Helices that mix greasy and charged side chains pose an awkward problem: a binder has to cover the hydrocarbon without burying a charge that has no partner. The target here, a HIG1 domain-containing protein from Methylobacteriaceae, offered such a surface, with leucines, aromatics and charged residues spread over helices and adjoining loops. The binder was a 125-residue nanobody. All structures and effects on binding came from a prediction model, with nothing measured at the bench.

Target sequence: MSKFTYGAASFAGGVLLMLYVAQLAHKATKLGHSISHFMITDNWQITVAAAVMMIAGYQIMMKAKKEA

Starting nanobody: QVQLQESGGGLVQPGGSLRLSCAASGFTNAKWYMGWFRQAPGKEREFVAASSSGSGYTNYADSVKGRFTISTDNAKNTVYLQMNSLNSGDTAVYYCAALVLRPPSPFFYEYPDYWGQGTQVTVSS

Numbering runs sequentially along each chain and follows no antibody scheme. Every swap was in the binder, and each design was built on and compared with the current lead, initially the starting nanobody.

The first design, L99V, shortened a CDR3 leucine that rested against the target's Lys27 and Ala28. Under L99V, predicted binding was worse. No reliable pose emerged, but valine may simply have been too short to reach the helix.

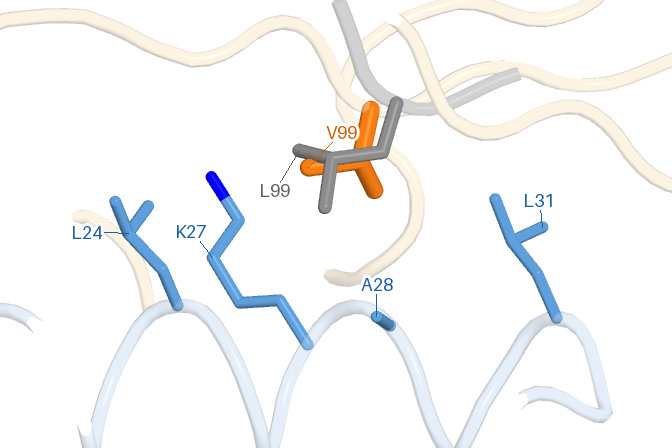
L99V beside target Leu24, Lys27, Ala28 and Leu31, with the old side chain gray, the new one orange and target residues blue. The close-ups each come from a single predicted structure, whose polar contacts are dashed; the discussion ignores those that don't recur across predictions.

Next came Y33F+F108L. Tyr33 in CDR1 lay against the target's His33, Phe38 and Asp42 and hydrogen-bonded to Asp42 and Asn43, while Phe108 in CDR3 leaned on target Tyr20. For this variant, the computed result was parity with the current lead. Phe33 kept the packing without the hydrogen bonds, Leu108 only grazed Tyr20, and binder Ser55 picked up a bond to Asp42. The tyrosine hydroxyl looked dispensable, perhaps because the serine compensated.

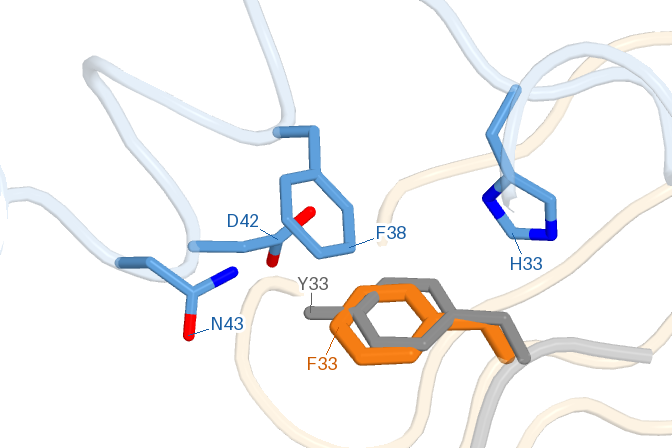
Y33F with target His33, Phe38, Asp42 and Asn43.

F108E put an acid in place of the ring that touched target Tyr20. With F108E, the modelled interaction was essentially undisturbed. Glu108 found no lasting partner, suggesting that the ring contributed little in this lead.

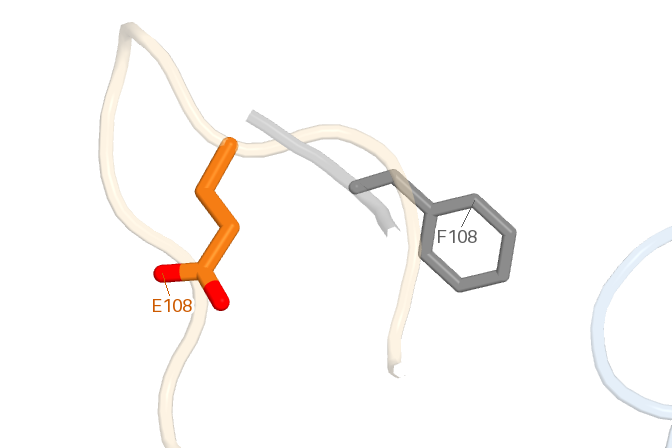
F108E, with the old binder overlaid on the new pose and no target residue near enough to draw.

Y57R replaced a CDR2 tyrosine that hydrogen-bonded to the backbone of target Gly32 and Ser34 and packed against His33, Ser34 and His37. Introduced into this binder, Y57R was a predicted setback. The model could not place the complex with confidence. A flexible cation was probably a poor substitute for a flat ring against this loop.

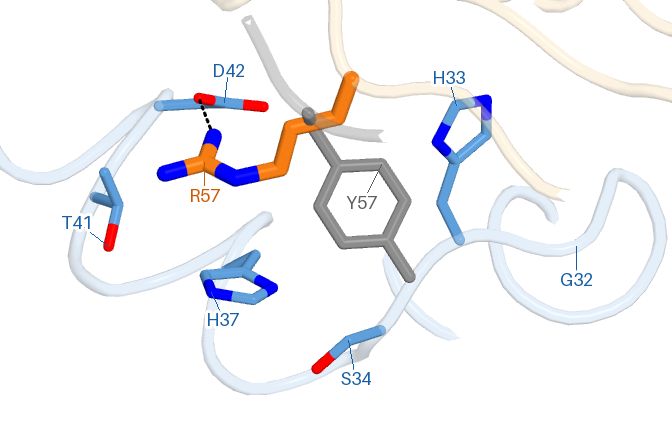
Y57R with target Gly32, His33, Ser34, His37, Thr41 and Asp42.

Y57H gave that same loop-contacting position a smaller ring. The short version for Y57H: likely worse binding, as modelled. The pose was again uncertain. Aromaticity alone seemed insufficient, possibly because histidine cannot reach as far as tyrosine's hydroxyl.

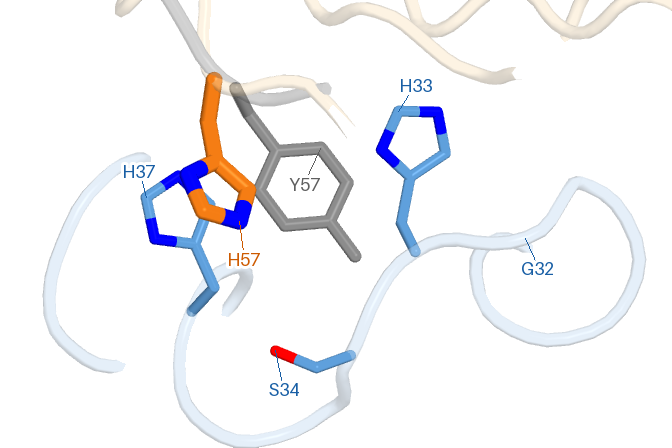
Y57H with target Gly32, His33, Ser34 and His37.

Y33W+S55L enlarged the binder's ring beside target His33, Phe38 and Asp42 and replaced a CDR2 serine that brushed His37 and Asp42. The pair did not appreciably move predicted binding. Trp33 kept the packing and the bond to Asp42, whereas Leu55 made no stable contact. Binder Lys31 lost its bond to target Asn43, and Leu99 took over from Leu101 against target Phe38. There appeared to be room for a larger aromatic.

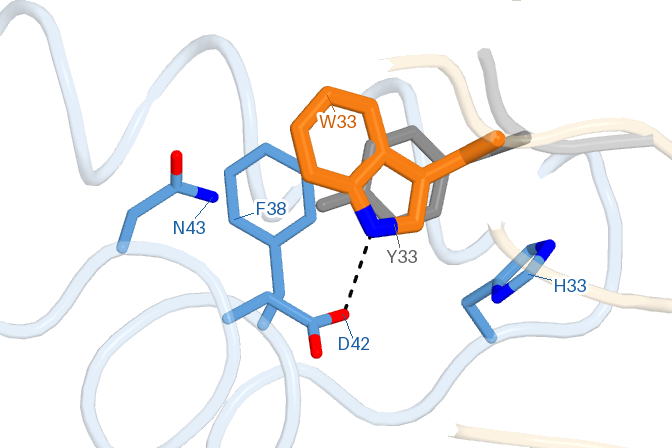
Y33W with target His33, Phe38, Asp42 and Asn43.

K31N changed a CDR1 lysine that hydrogen-bonded to target Asn43 and the backbone of Asp42. Under K31N, binding was expected to be worse. No dependable pose resulted. Asparagine can donate hydrogen bonds too, so the lysine's length or charge may have been what mattered.

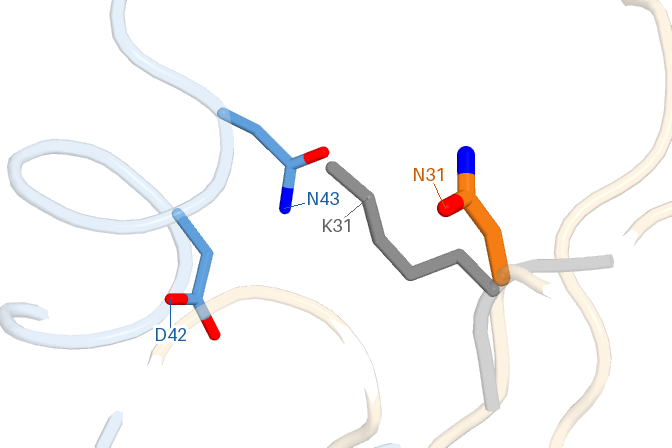
K31N with target Asp42 and Asn43.

A97I added bulk at the base of CDR3, where alanine only skimmed target Leu31. The computed result for A97I was a loss relative to the current lead. With the pose unresolved, crowding by the branched side chain was only a plausible explanation.

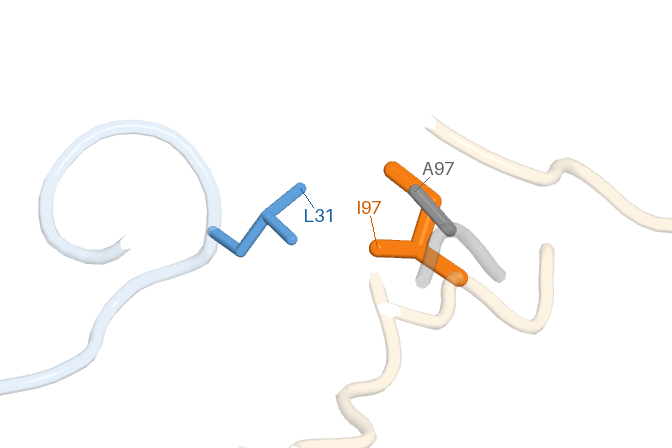
A97I with target Leu31.

Y33L+Y111Q removed both the binder's ring beside target His33, Phe38 and Asp42 and a CDR3 tyrosine whose backbone bonded to target Lys27. Due to these swaps, the modelled interaction was undermined. No convincing pose was found. Having tolerated other aromatics, position 33 might have needed a ring, although Y111Q could also have been responsible.

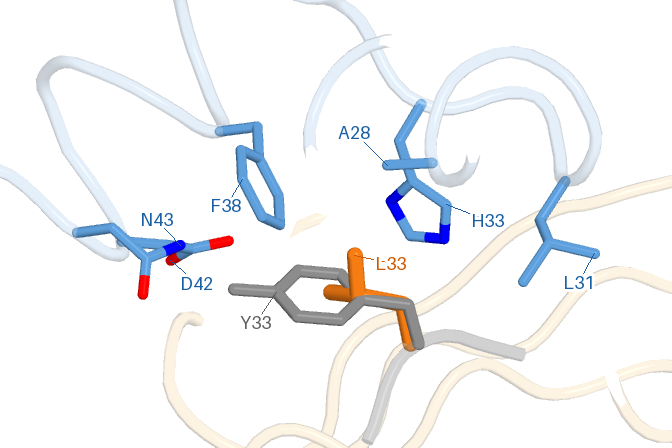
Y33L with target Ala28, Leu31, His33, Phe38, Asp42 and Asn43.

S55R lengthened the CDR2 serine that sat at the fringe of target His37 and Asp42. Introduced into this binder, S55R was an improvement for predicted binding, and it became the current lead. Arg55 lay along Asp42 and formed a salt bridge with it, while its backbone hydrogen-bonded to His37. A long, positive side chain evidently suited an acid that serine had hardly engaged.

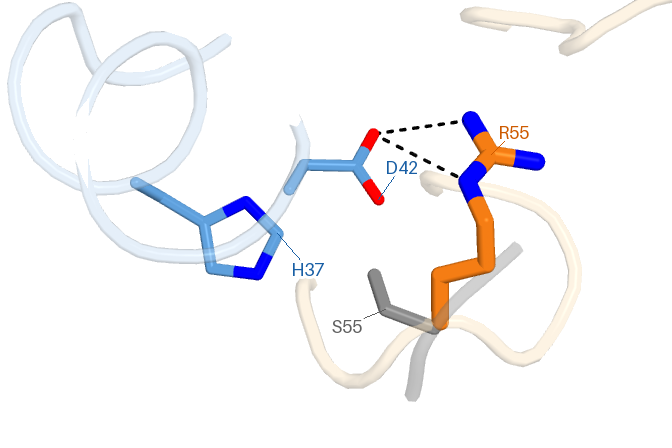
S55R with target His37 and Asp42.

In S52I+Y109D, the CDR2 serine had lightly touched target His33 and His37, and the CDR3 tyrosine had packed on Tyr20 and bonded to Gln23. The short version for this pair: likely much worse binding, by prediction. The model gave no trustworthy pose. Isoleucine may have crowded the histidines, or aspartate may have forfeited useful packing on the helix.

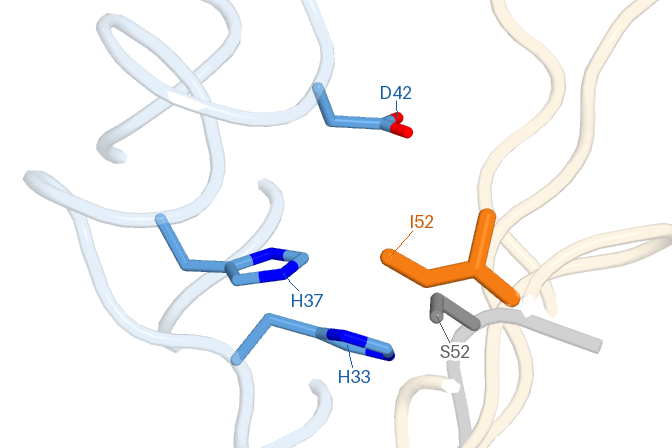
S52I with target His33, His37 and Asp42.

S52G+Y57N trimmed that same serine near the target's histidines, along with the tyrosine bonded to the Gly32 and Ser34 backbone. Together they severely impaired computed binding. The pose was indeterminate. Losing Tyr57 fitted the earlier results, though glycine could also have loosened CDR2.

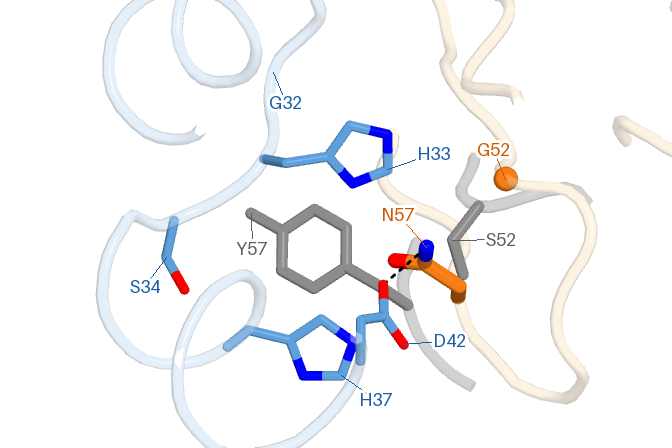
S52G+Y57N with target Gly32, His33, Ser34, His37 and Asp42.

Then came M34F+Y111P. In CDR1, the backbone of Met34 bonded to target His33. In the current lead, binder Tyr111 bonded to target Tyr20, packed against Tyr20 and Leu24, and reached Lys27 through its backbone. Under M34F+Y111P, predicted binding was better, and both swaps were carried forward. Both backbone bonds survived, and Pro111 still touched Leu24. The binder also gained packing of Phe108 on Tyr20 and of Ala97 on Leu31, plus a bond from the Tyr109 backbone to Tyr20. Proline may have stiffened CDR3 in a useful shape, but neither swap was tested alone.

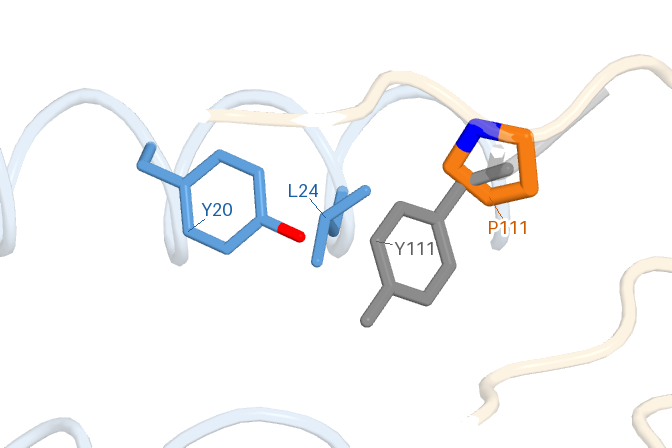
Y111P with target Tyr20 and Leu24.

G56K+F108L changed a CDR2 glycine just within reach of target His37 and the phenylalanine that now covered Leu16, Leu17 and Tyr20. The computed result was a loss relative to the current lead. Lys56 hardly touched His37, and Leu108 had no consistent contact. Binder Arg55 lost its hold on His37 and Asp42 and shifted to target Thr41. The neighboring lysine may have displaced it, or the ring at 108 may have mattered more by now.

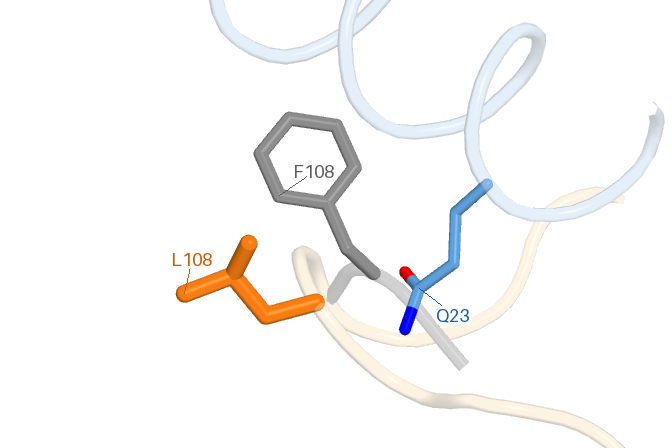
F108L near target Gln23, with the old binder overlaid on the new pose.

S51G+Y109I altered a CDR2 serine that grazed target His33 and the tyrosine whose backbone bonded to Tyr20. Due to this pair, the modelled interaction was badly undermined. Gly51 gained a backbone bond to His33, but Ile109 scarcely met Tyr20. Binder Arg55 lost its bond to His37, Tyr57 its packing on Ser34, and Ala97 its contact with Leu31. Such scattered losses suggested a shift across the interface, attributable to neither swap alone.

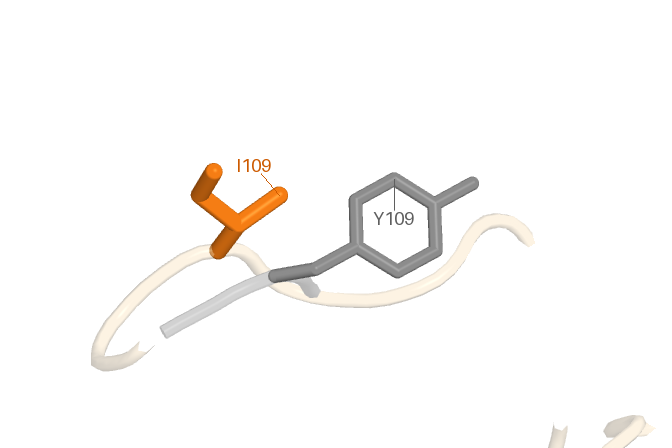
Y109I, with the old binder overlaid on the new pose and no target residue near enough to draw.

Y57H+F108L shrank both the tyrosine lying along target Gly32, His33, Ser34 and His37 and the phenylalanine over Leu16, Leu17 and Tyr20. Introduced into this binder, the pair was a major predicted setback. His57 kept only His37, with packing and a hydrogen bond, and Leu108 kept only Tyr20. Reduced coverage of both patches was the likely cause, and Y57H had already fared poorly alone.

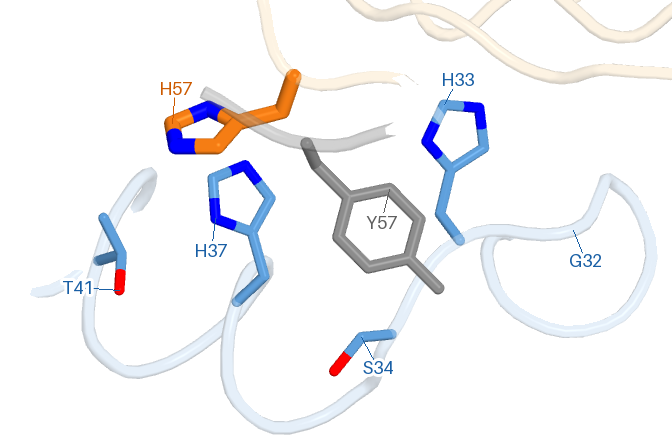
Y57H with target Gly32, His33, Ser34, His37 and Thr41.

P104R+E110L lay within CDR3. Pro104 had no regular target contact, while Glu110 bonded to target Gln23 and formed a salt bridge with Lys27. The short version: likely better binding, as modelled, making this the current lead. Arg104 found no steady partner either, but Leu110 settled against Tyr20, Gln23 and Leu24, as binder Pro111 left Leu24 and Ala97 left Leu31. Nonpolar packing may have outweighed the lost salt bridge, especially since binder Asp113 still paired with Lys27. An indirect contribution from P104R remained possible.

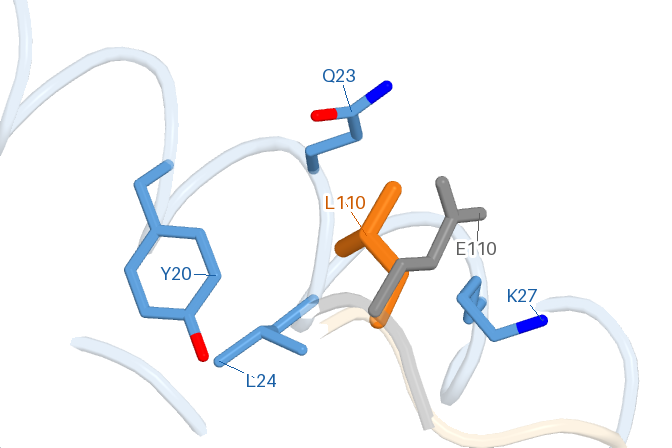
E110L with target Tyr20, Gln23, Leu24 and Lys27.

F108H+L110N put polar side chains where the binder had covered target Leu16, Leu17, Tyr20, Gln23 and Leu24. The pair impaired predicted binding. His108 only brushed Tyr20, and Asn110 bonded to Lys27, which lost its salt bridge with binder Asp113. Binder Tyr109 traded its backbone bond to Tyr20 for packing. This largely greasy helix face seemed to prefer nonpolar cover.

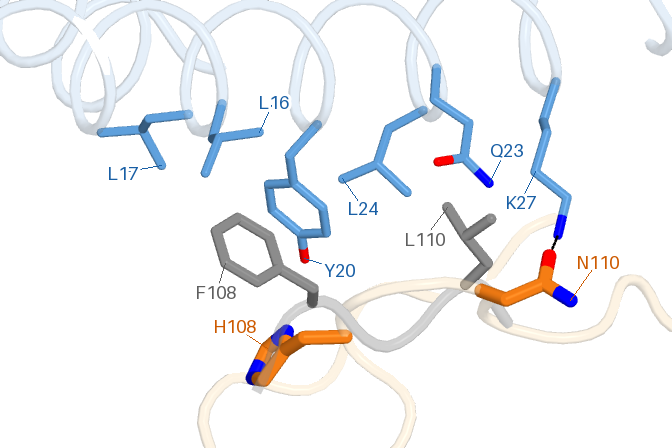
F108H+L110N with target Leu16, Leu17, Tyr20, Gln23, Leu24 and Lys27.

Y33K+P112W replaced the binder's ring beside target His33, Phe38 and Asp42, and a CDR3 proline in slight contact with Lys27. Under these swaps, predicted binding was far worse. No credible pose remained. Lysine might have been unable to replace the aromatic packing despite the nearby acid, or tryptophan might have distorted CDR3.

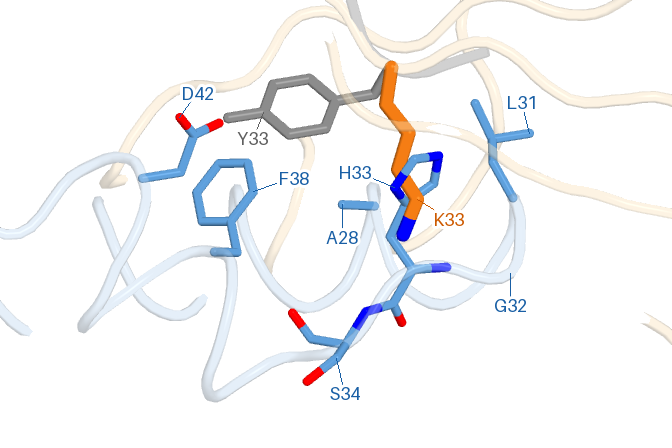
Y33K with target Ala28, Leu31, Gly32, His33, Ser34, Phe38 and Asp42, the variant overlaid on the earlier design's pose.

The best design overall carried M34F+S55R+P104R+E110L+Y111P. It was predicted to bind far better than the starting nanobody, with a confidently modelled interface.

Final nanobody: QVQLQESGGGLVQPGGSLRLSCAASGFTNAKWYFGWFRQAPGKEREFVAASSSGRGYTNYADSVKGRFTISTDNAKNTVYLQMNSLNSGDTAVYYCAALVLRPRSPFFYLPPDYWGQGTQVTVSS

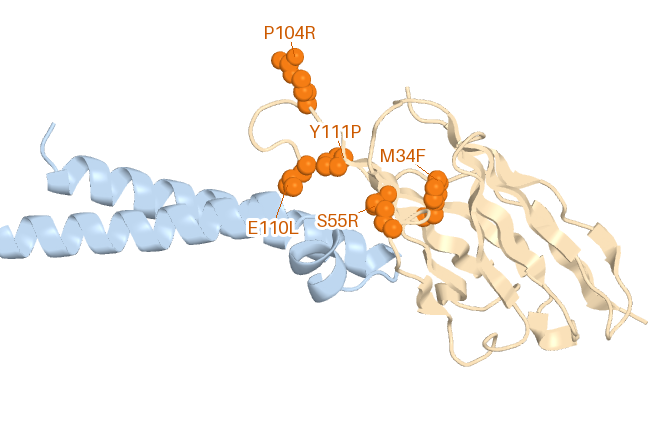
The whole final complex, with the target pale blue, the binder pale orange and side chains that differ from the start as orange spheres.

Around the target's Gly32, histidines and Phe38, the predictions favored an aromatic at binder position 33 and specifically tyrosine at 57. Near target Asp42 and Asn43, they favored long, positive side chains: Lys31 for hydrogen bonds and Arg55 for a salt bridge. Along the helix from target Leu16 to Ala28, they favored nonpolar cover from Leu99, Leu110 and, in later leads, Phe108, with Pro111 bonding through its backbone and Asp113 answering the charge of target Lys27. Binder Phe37, Phe47, Ala50, Asn59 and Leu101 also made contacts but were never varied.

The predictions argued against shortening binder Lys31 or Leu99, enlarging Ala97, or replacing Tyr57. On the weaker evidence of paired swaps, they also discouraged losing the ring at 33 or 109, disturbing Ser51, Ser52, Gly56 or Pro112, and making 108 and 110 polar together.